Researcher: The surface this binder covers is a patch of strands, loops and short helices on a PAS fold-containing protein from Thiohalomonas denitrificans. The binder is a helical miniprotein of 71 residues.

The target sequence is: MQEPNYGEIVYRLDKHDRIFRVNESWNRFAGANGGSELRAPRILGRVVWDFIVGEEVIRLNQALLERVRSGHHLFDLPFRCDAPSVRRFMLMDLWPLPDRGVEYRCRVQYRQEREPIRLLDPKERREGKRLRMCSWCRRVDIGRNTWVEVEDAISLLDLFLREKPPPITHTLCPRDKHLLDHENG

The starting binder is: MKDEMEEKYFEFFRKYAKKIIDLPDDEKIEKEIDEFVLLAYKVLMESTSKEEFDKRFDEIEKKFEEFLKKN

Predicted complex (target, then binder):
């Protein structure tokens, strides 16, 4: 009973990419996932890019926003929003609002509980060479641009033997970088 | 169909992951690996049917197996 049903998580951006409205599901999700300072009213007025790590990830999200601001709708964009003990398979819809605003609607399509993963625990102290992780599908580059699920990466790189997990660099894998650039929703 | 193609694409990398990372640090090997990675991605993006994808991707896997045997 550790993964509640959050319903539809909604937040809205103004024309300057500032979060100006969130719903109750957003607050519950933020509170339950270690982000209590991200709840309303504290989150209101903050620029969304302050919360996204990775310049490449920001640029691709900005490209999606530009498509929506040009009058398009983007529906059922799959992404992952994992926690250490749960995989979350998410869907995202983006809707245009007046004055170049955009509304995000995110929902959990499917979830899988798993043994907690230290690599994903934000409280862990980090050491060693950075590990590349895709912000969209949550796969990890184990070297030579070979992207696998976190559990496989841990096994293949013997990460469970380390006293401290490696730090993570957030980016996009080739599939997600390309697919997001060419998605016409 | 798209989900099935993507599943096969990622399963290829999972299947060969250890062998790929265990290959020697050699400029020719790195270049060949880069070419296989790009080709696998290109076939995923360009294929218009599951049948076309399977045929082209199975060819890639066969050639990759031959490459691994040489190294």
């Amino acid at each position: 009973m550790q993964e509640p049903n959050y319903g539809e998580i909604v937040y809205r951006l103004d024309k300057h990419d500032r979060i100006f409205r969130v719903n109750e599901s957003w607050n519950r999700f933020a509170g339950a996932n270690g982000g209590s300072e991200l709840r309303a009213p504290r989150i209101l007025g903050r620029v969304v890019w302050d919360f996204i790590v990775g310049e490449e990830v920001i640029r691709l999200n900005q490209a999606l926003l530009e498509r929506v601001r040009s009058g398009h709708h983007l529906f059922d964009l799959p992404f992952r929003c994992d926690a250490p003990s749960v995989r979350r398979f998410m869907l995202m819809d983006l809707w245009p609002l007046p004055d170049r605003g955009v509304e995000y609607r995110c929902r959990v399509q499917y979830r899988q509980e798993r043994e907690p993963i230290r690599l994903l625990d934000p409280k862990e102290r980090r050491e060693g060479k950075r590990l590349r992780m895709c912000s969209w599908c949550r796969r990890v580059d184990i070297g030579r641009n070979t992207w696998v699920e976190v559990e496989d990466a841990i096994s293949l790189l013997d990460l469970f033997l380390r006293e401290k997990p490696p730090p993570i660099t957030h980016t996009l894998c080739p599939r997600d970088k390309h697919l997001l650039d060419h998605e016409n929703g | 169909m798209k989900d099935e193609m993507e599943e096969k694409y990622f399963e290829f990398f999972r299947k060969y992951a250890k062998k790929i990372i265990d290959l020697p640090d050699d400029e020719k090997i790195e270049k060949e690996i880069d070419e296989f990675v790009l080709l696998a991605y290109k076939v995923l993006m360009e294929s218009t049917s599951k049948e076309e994808f399977d045929k082209r991707f199975d060819e890639i896997e066969k050639k990759f197996e031959e490459f691994l045997k040489k190294n």

How do they fit together?

Modeller: The binder's first helix runs past target residues R175, R139, T146, D152, L156 and I142. The end of that helix, the following loop and the start of the second helix gather around the target's R144. The second helix continues past N145, P174 and H178 of the target.

All structures and binding effects here are computed from modelled interfaces, not measured. Each step is compared with the parent sequence, meaning the best design so far.

Researcher: What does F10M, in the binder's first helix, do?

Modeller: It is predicted to bind worse. F10 lies against the target's R139 and R175, and with methionine the complex has no reliable placement. Arginine can stack on aromatic rings, so a flexible chain may be a poor replacement for that flat face.

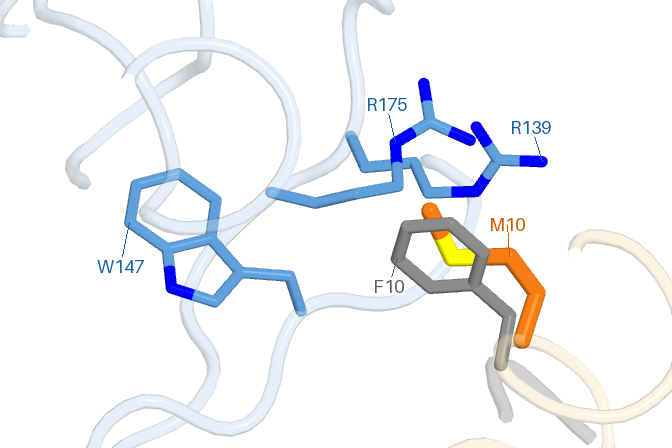
F10M beside target R139, W147 and R175, with the old side chain gray, the new one orange and target residues blue. These views use one predicted model apiece and draw its polar contacts as dashes; the description keeps to bonds found in a majority of the models.

Researcher: And K70R, in the third helix?

Modeller: Predicted binding is about the same. Neither lysine nor arginine keeps a consistent contact with the target here, and the charge is unchanged. The parent sequence keeps K70.

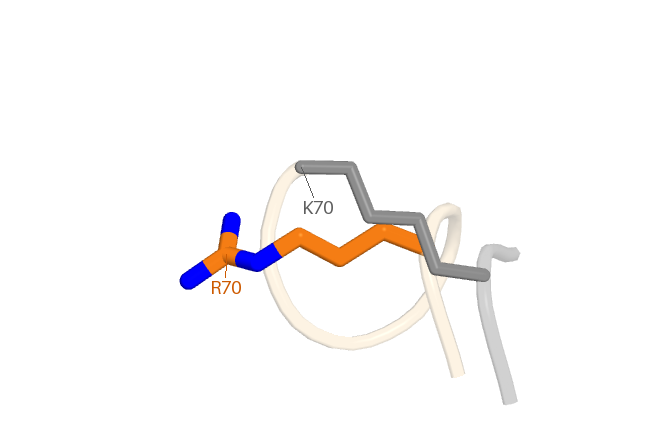
K70R, with no target residue near enough to be drawn.

Researcher: The next substitution is D25Y, in the loop after the first helix.

Modeller: That variant is predicted to bind worse. D25 forms a salt bridge with the target's R144, whereas tyrosine only grazes it. The hydrogen bond from binder Y41 to target H178 also disappears. Losing the charge pair is a plausible cause, and D25 stays.

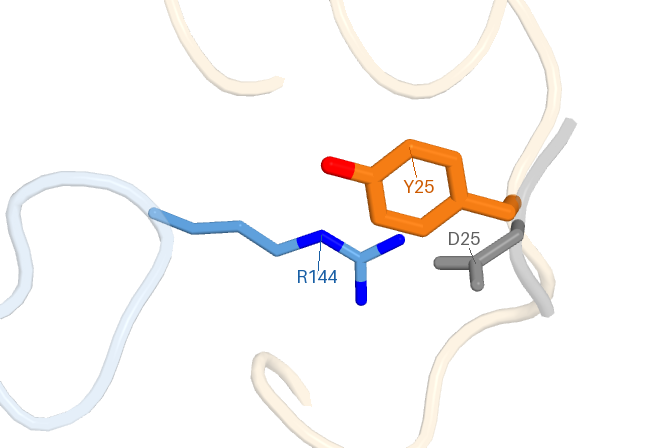
D25Y next to target R144.

Researcher: What about L23F, in the same loop?

Modeller: It is predicted to bind far worse. L23 hydrogen-bonds to the target's R144 through its backbone, and the variant has no trustworthy bound arrangement. Phenylalanine has the same backbone atoms, so the contact alone doesn't explain this. Perhaps the bulkier ring disturbs the loop's shape.

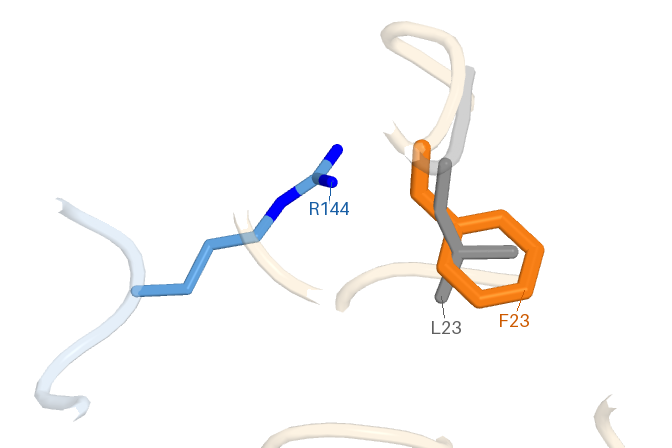
L23F near target R144, with the variant laid onto the earlier design's pose.

Researcher: Back at position 10, how does F10Y fare?

Modeller: Tyrosine is predicted to bind worse than phenylalanine. It still rests on the target's R139, but a hydrogen bond to R175 replaces the packing against that residue. An aromatic ring is evidently not enough, and the new bond may not repay the lost packing. F10 remains.

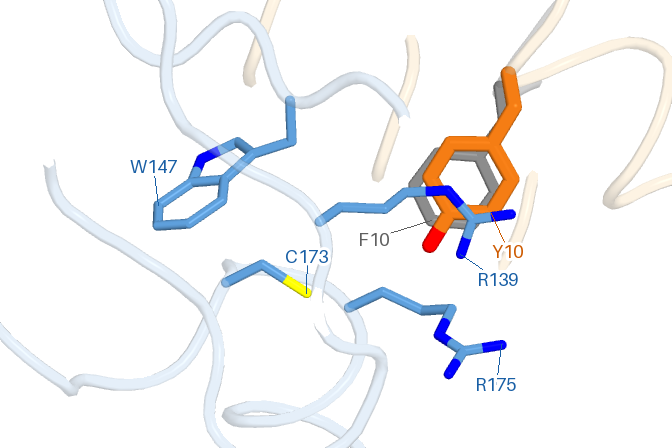
F10Y among target R139, W147, C173 and R175.

Researcher: What happens with Y41A, in the second helix?

Modeller: The design is predicted to bind better, and it becomes the parent sequence. Y41 lies against the target's P174, R175 and H178 and hydrogen-bonds to H178. Alanine keeps only the P174 contact, but binder residues Y9 and L44 now settle against R175. My inference is that removing the large side chain lets the neighbouring helix surfaces sit more snugly.

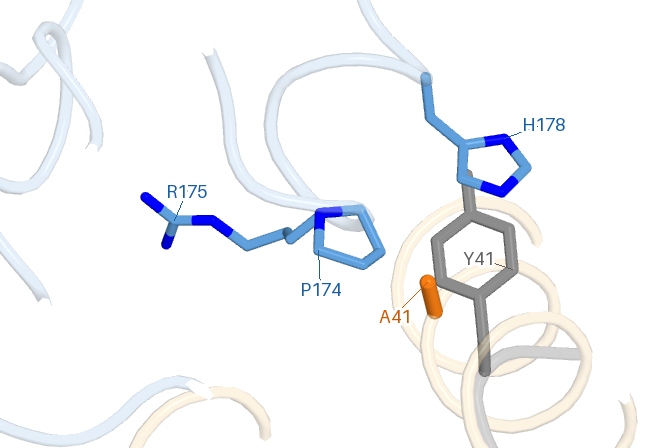
Y41A facing target P174, R175 and H178.

Researcher: With A41 in place, what does M45L do one turn further along?

Modeller: The prediction is that it binds worse. M45 touches the target's R175 and H178, and leucine keeps both while also reaching L179. Those contacts don't account for the decline, though a branched side chain may adapt to this surface less easily than methionine. M45 stays.

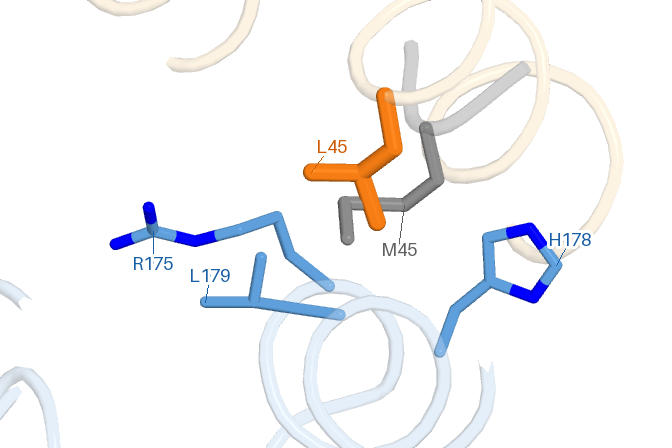
M45L alongside target R175, H178 and L179.

Researcher: And E30W, early in the second helix?

Modeller: This one is predicted to bind far worse. E30 both leans on the target's R144 and forms a salt bridge with it. With tryptophan, the binder cannot be placed with confidence. The substitution removes a negative charge and adds bulk where several binder residues converge on one arginine, and either could be responsible.

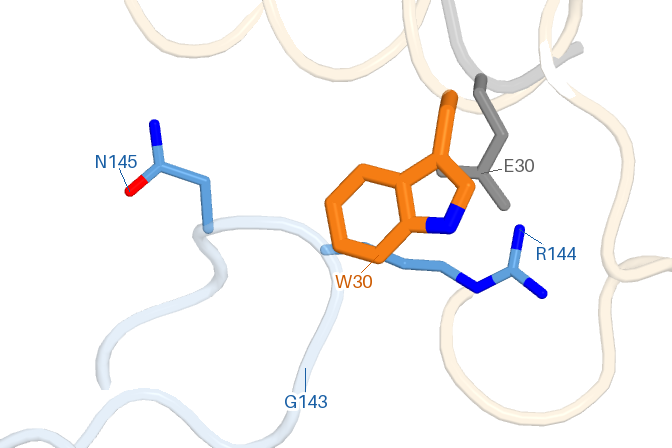
E30W near target G143, R144 and N145.

Researcher: How about R14S, in the middle of the first helix?

Modeller: With serine, the binder is predicted to bind worse. R14 lies against the target's D152, while serine only brushes D152 and V148. A long, positive side chain suits an acidic partner, and serine probably lacks both the reach and the charge.

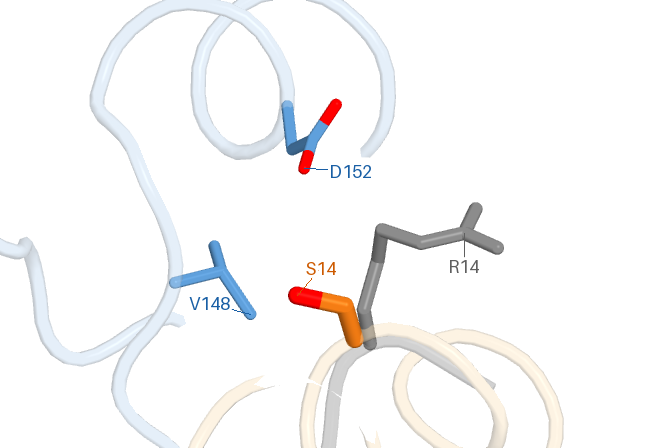
R14S opposite target V148 and D152.

Researcher: What does K18H give, a turn further on?

Modeller: It too is predicted to bind worse. In the parent sequence, K18 makes only glancing contact with the target's L156. Histidine sits more fully against it, and binder M45 gains contact with target L179, so the contacts offer no explanation. Histidine's weaker preference for helices might contribute. K18 is kept.

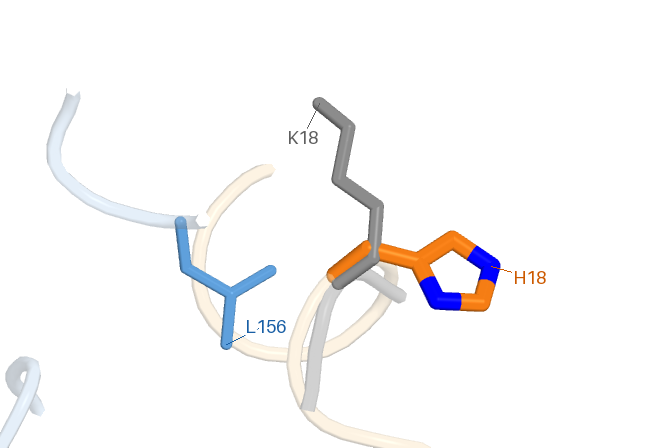
K18H beside target L156.

Researcher: The next step is P24M, in the loop.

Modeller: Methionine there is predicted to bind far worse. The backbone of P24 hydrogen-bonds to the target's R144, and the variant yields no dependable model of the complex. Proline restricts backbone rotation, so it may hold the loop in a shape that presents carbonyl oxygens to the arginine.

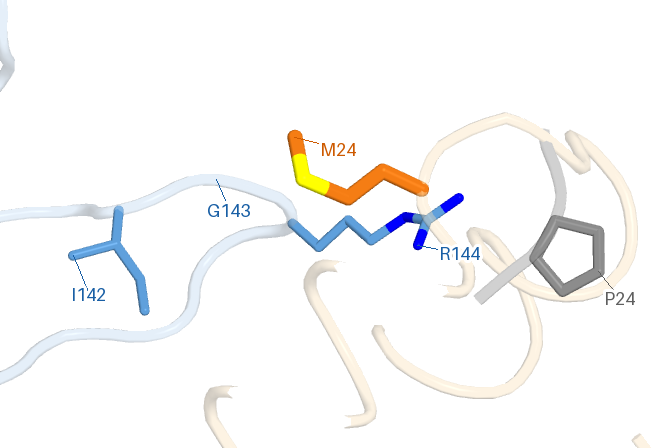
P24M near target I142, G143 and R144, with the variant laid onto the earlier design's pose.

Researcher: Returning to position 14, what about R14H?

Modeller: It is predicted to bind worse, even though histidine keeps the packing against the target's D152 and adds a hydrogen bond to it. Histidine and serine are both shorter than arginine, and neither is reliably positive. That suggests length, charge or both matter here, and R14 stays.

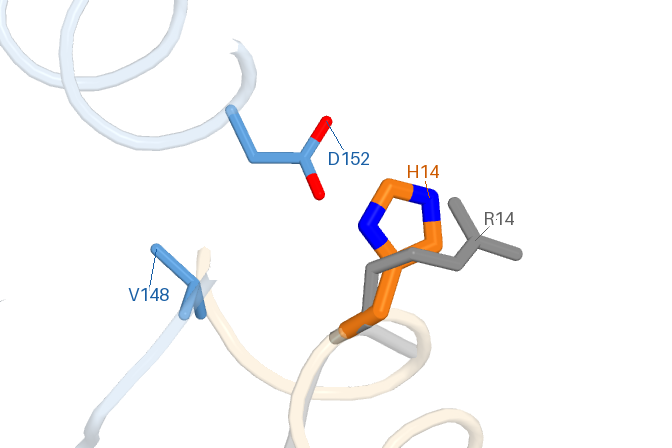
R14H facing target V148 and D152.

Researcher: And E6H, near the start of the first helix?

Modeller: E6H is predicted to bind better, so it joins Y41A in the parent sequence. E6 forms a salt bridge with the target's R175, whereas histidine hydrogen-bonds to R175 and also lies against it. A ring offering both a polar partner and a flat surface may suit this arginine more than charge alone does.

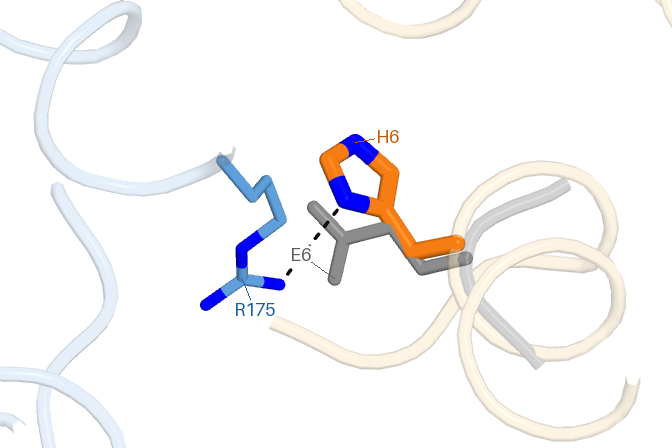
E6H next to target R175.

Researcher: What does F10W do in that background?

Modeller: Tryptophan is predicted to bind better, and it is carried forward. It keeps phenylalanine's contacts with the target's R139 and R175 and extends to C137, W147 and C173. The broad indole ring seems to fill a hollow that phenylalanine only partly covers. That would fit the earlier steps, since methionine has no ring and tyrosine adds only a hydroxyl, although both were tried before Y41A and E6H.

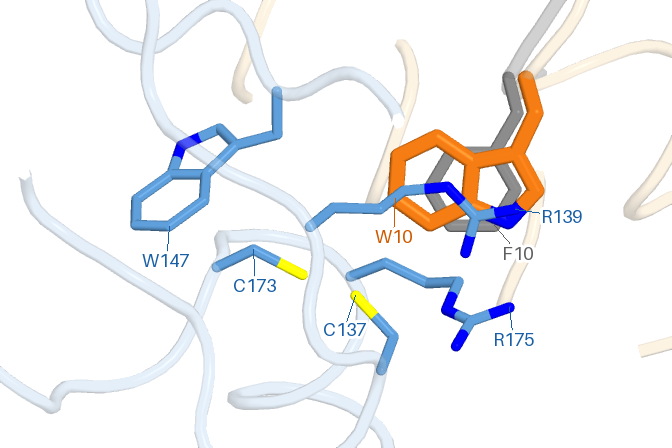
F10W among target C137, R139, W147, C173 and R175.

Researcher: How does A41Q fare?

Modeller: It is predicted to bind worse than the alanine version. Glutamine still touches the target's P174 and adds a hydrogen bond to its backbone, but binder V37 loses contact with target N145. Tyrosine and glutamine each make a hydrogen bond from this position, yet each trails alanine, which suggests that a close fit matters more. A41 remains.

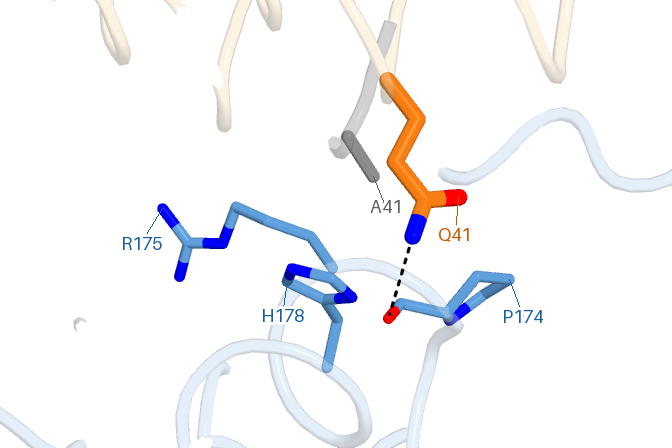
A41Q opposite target P174, R175 and H178.

Researcher: Which design comes out best overall?

Modeller: The one combining E6H, F10W and Y41A. It is predicted to bind far better than the starting binder, and its interface is modelled with confidence.

Its sequence is: MKDEMHEKYWEFFRKYAKKIIDLPDDEKIEKEIDEFVLLAAKVLMESTSKEEFDKRFDEIEKKFEEFLKKN

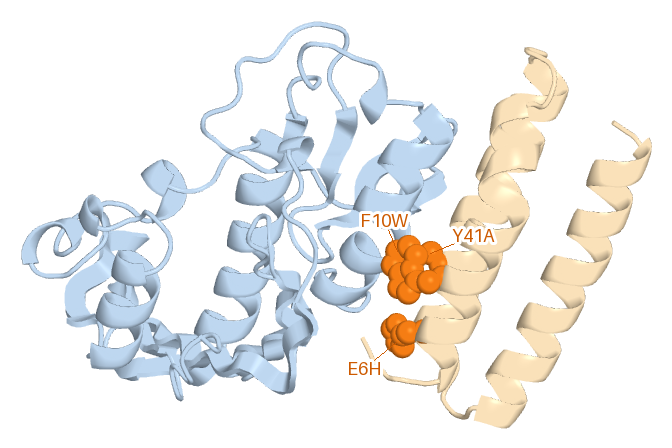
The whole final complex, with the target pale blue, the binder pale orange and the side chains that differ from the start as orange spheres.

Researcher: So what does this target want from a binder?

Modeller: The predictions favor a close fit around two target arginines. Around R175, they favor histidine at binder position 6 and tryptophan at 10, which also covers R139 and its neighbours. They prefer a small residue at 41, against P174, with Y9 and L44 reaching R175, and methionine over leucine at 45.

Around R144, they favor keeping the binder's backbone hydrogen bonds from I20, I21, L23 and P24, along with the salt bridge from E30. D25 is preferred to tyrosine, although its own salt bridge is absent from the final model. Between these two regions, the binder does best with a long, positive R14, which ends up in a salt bridge with target D152, and with lysine over histidine at 18. Binder F13, I33 and V37 add packing but are untested.

The predictions argue most strongly against bulky aromatics at 23 or 30 and against giving up the proline at 24. They also caution against choosing a side chain just for an extra hydrogen bond, since Y10, H14 and Q41 each add one and are each predicted to bind worse.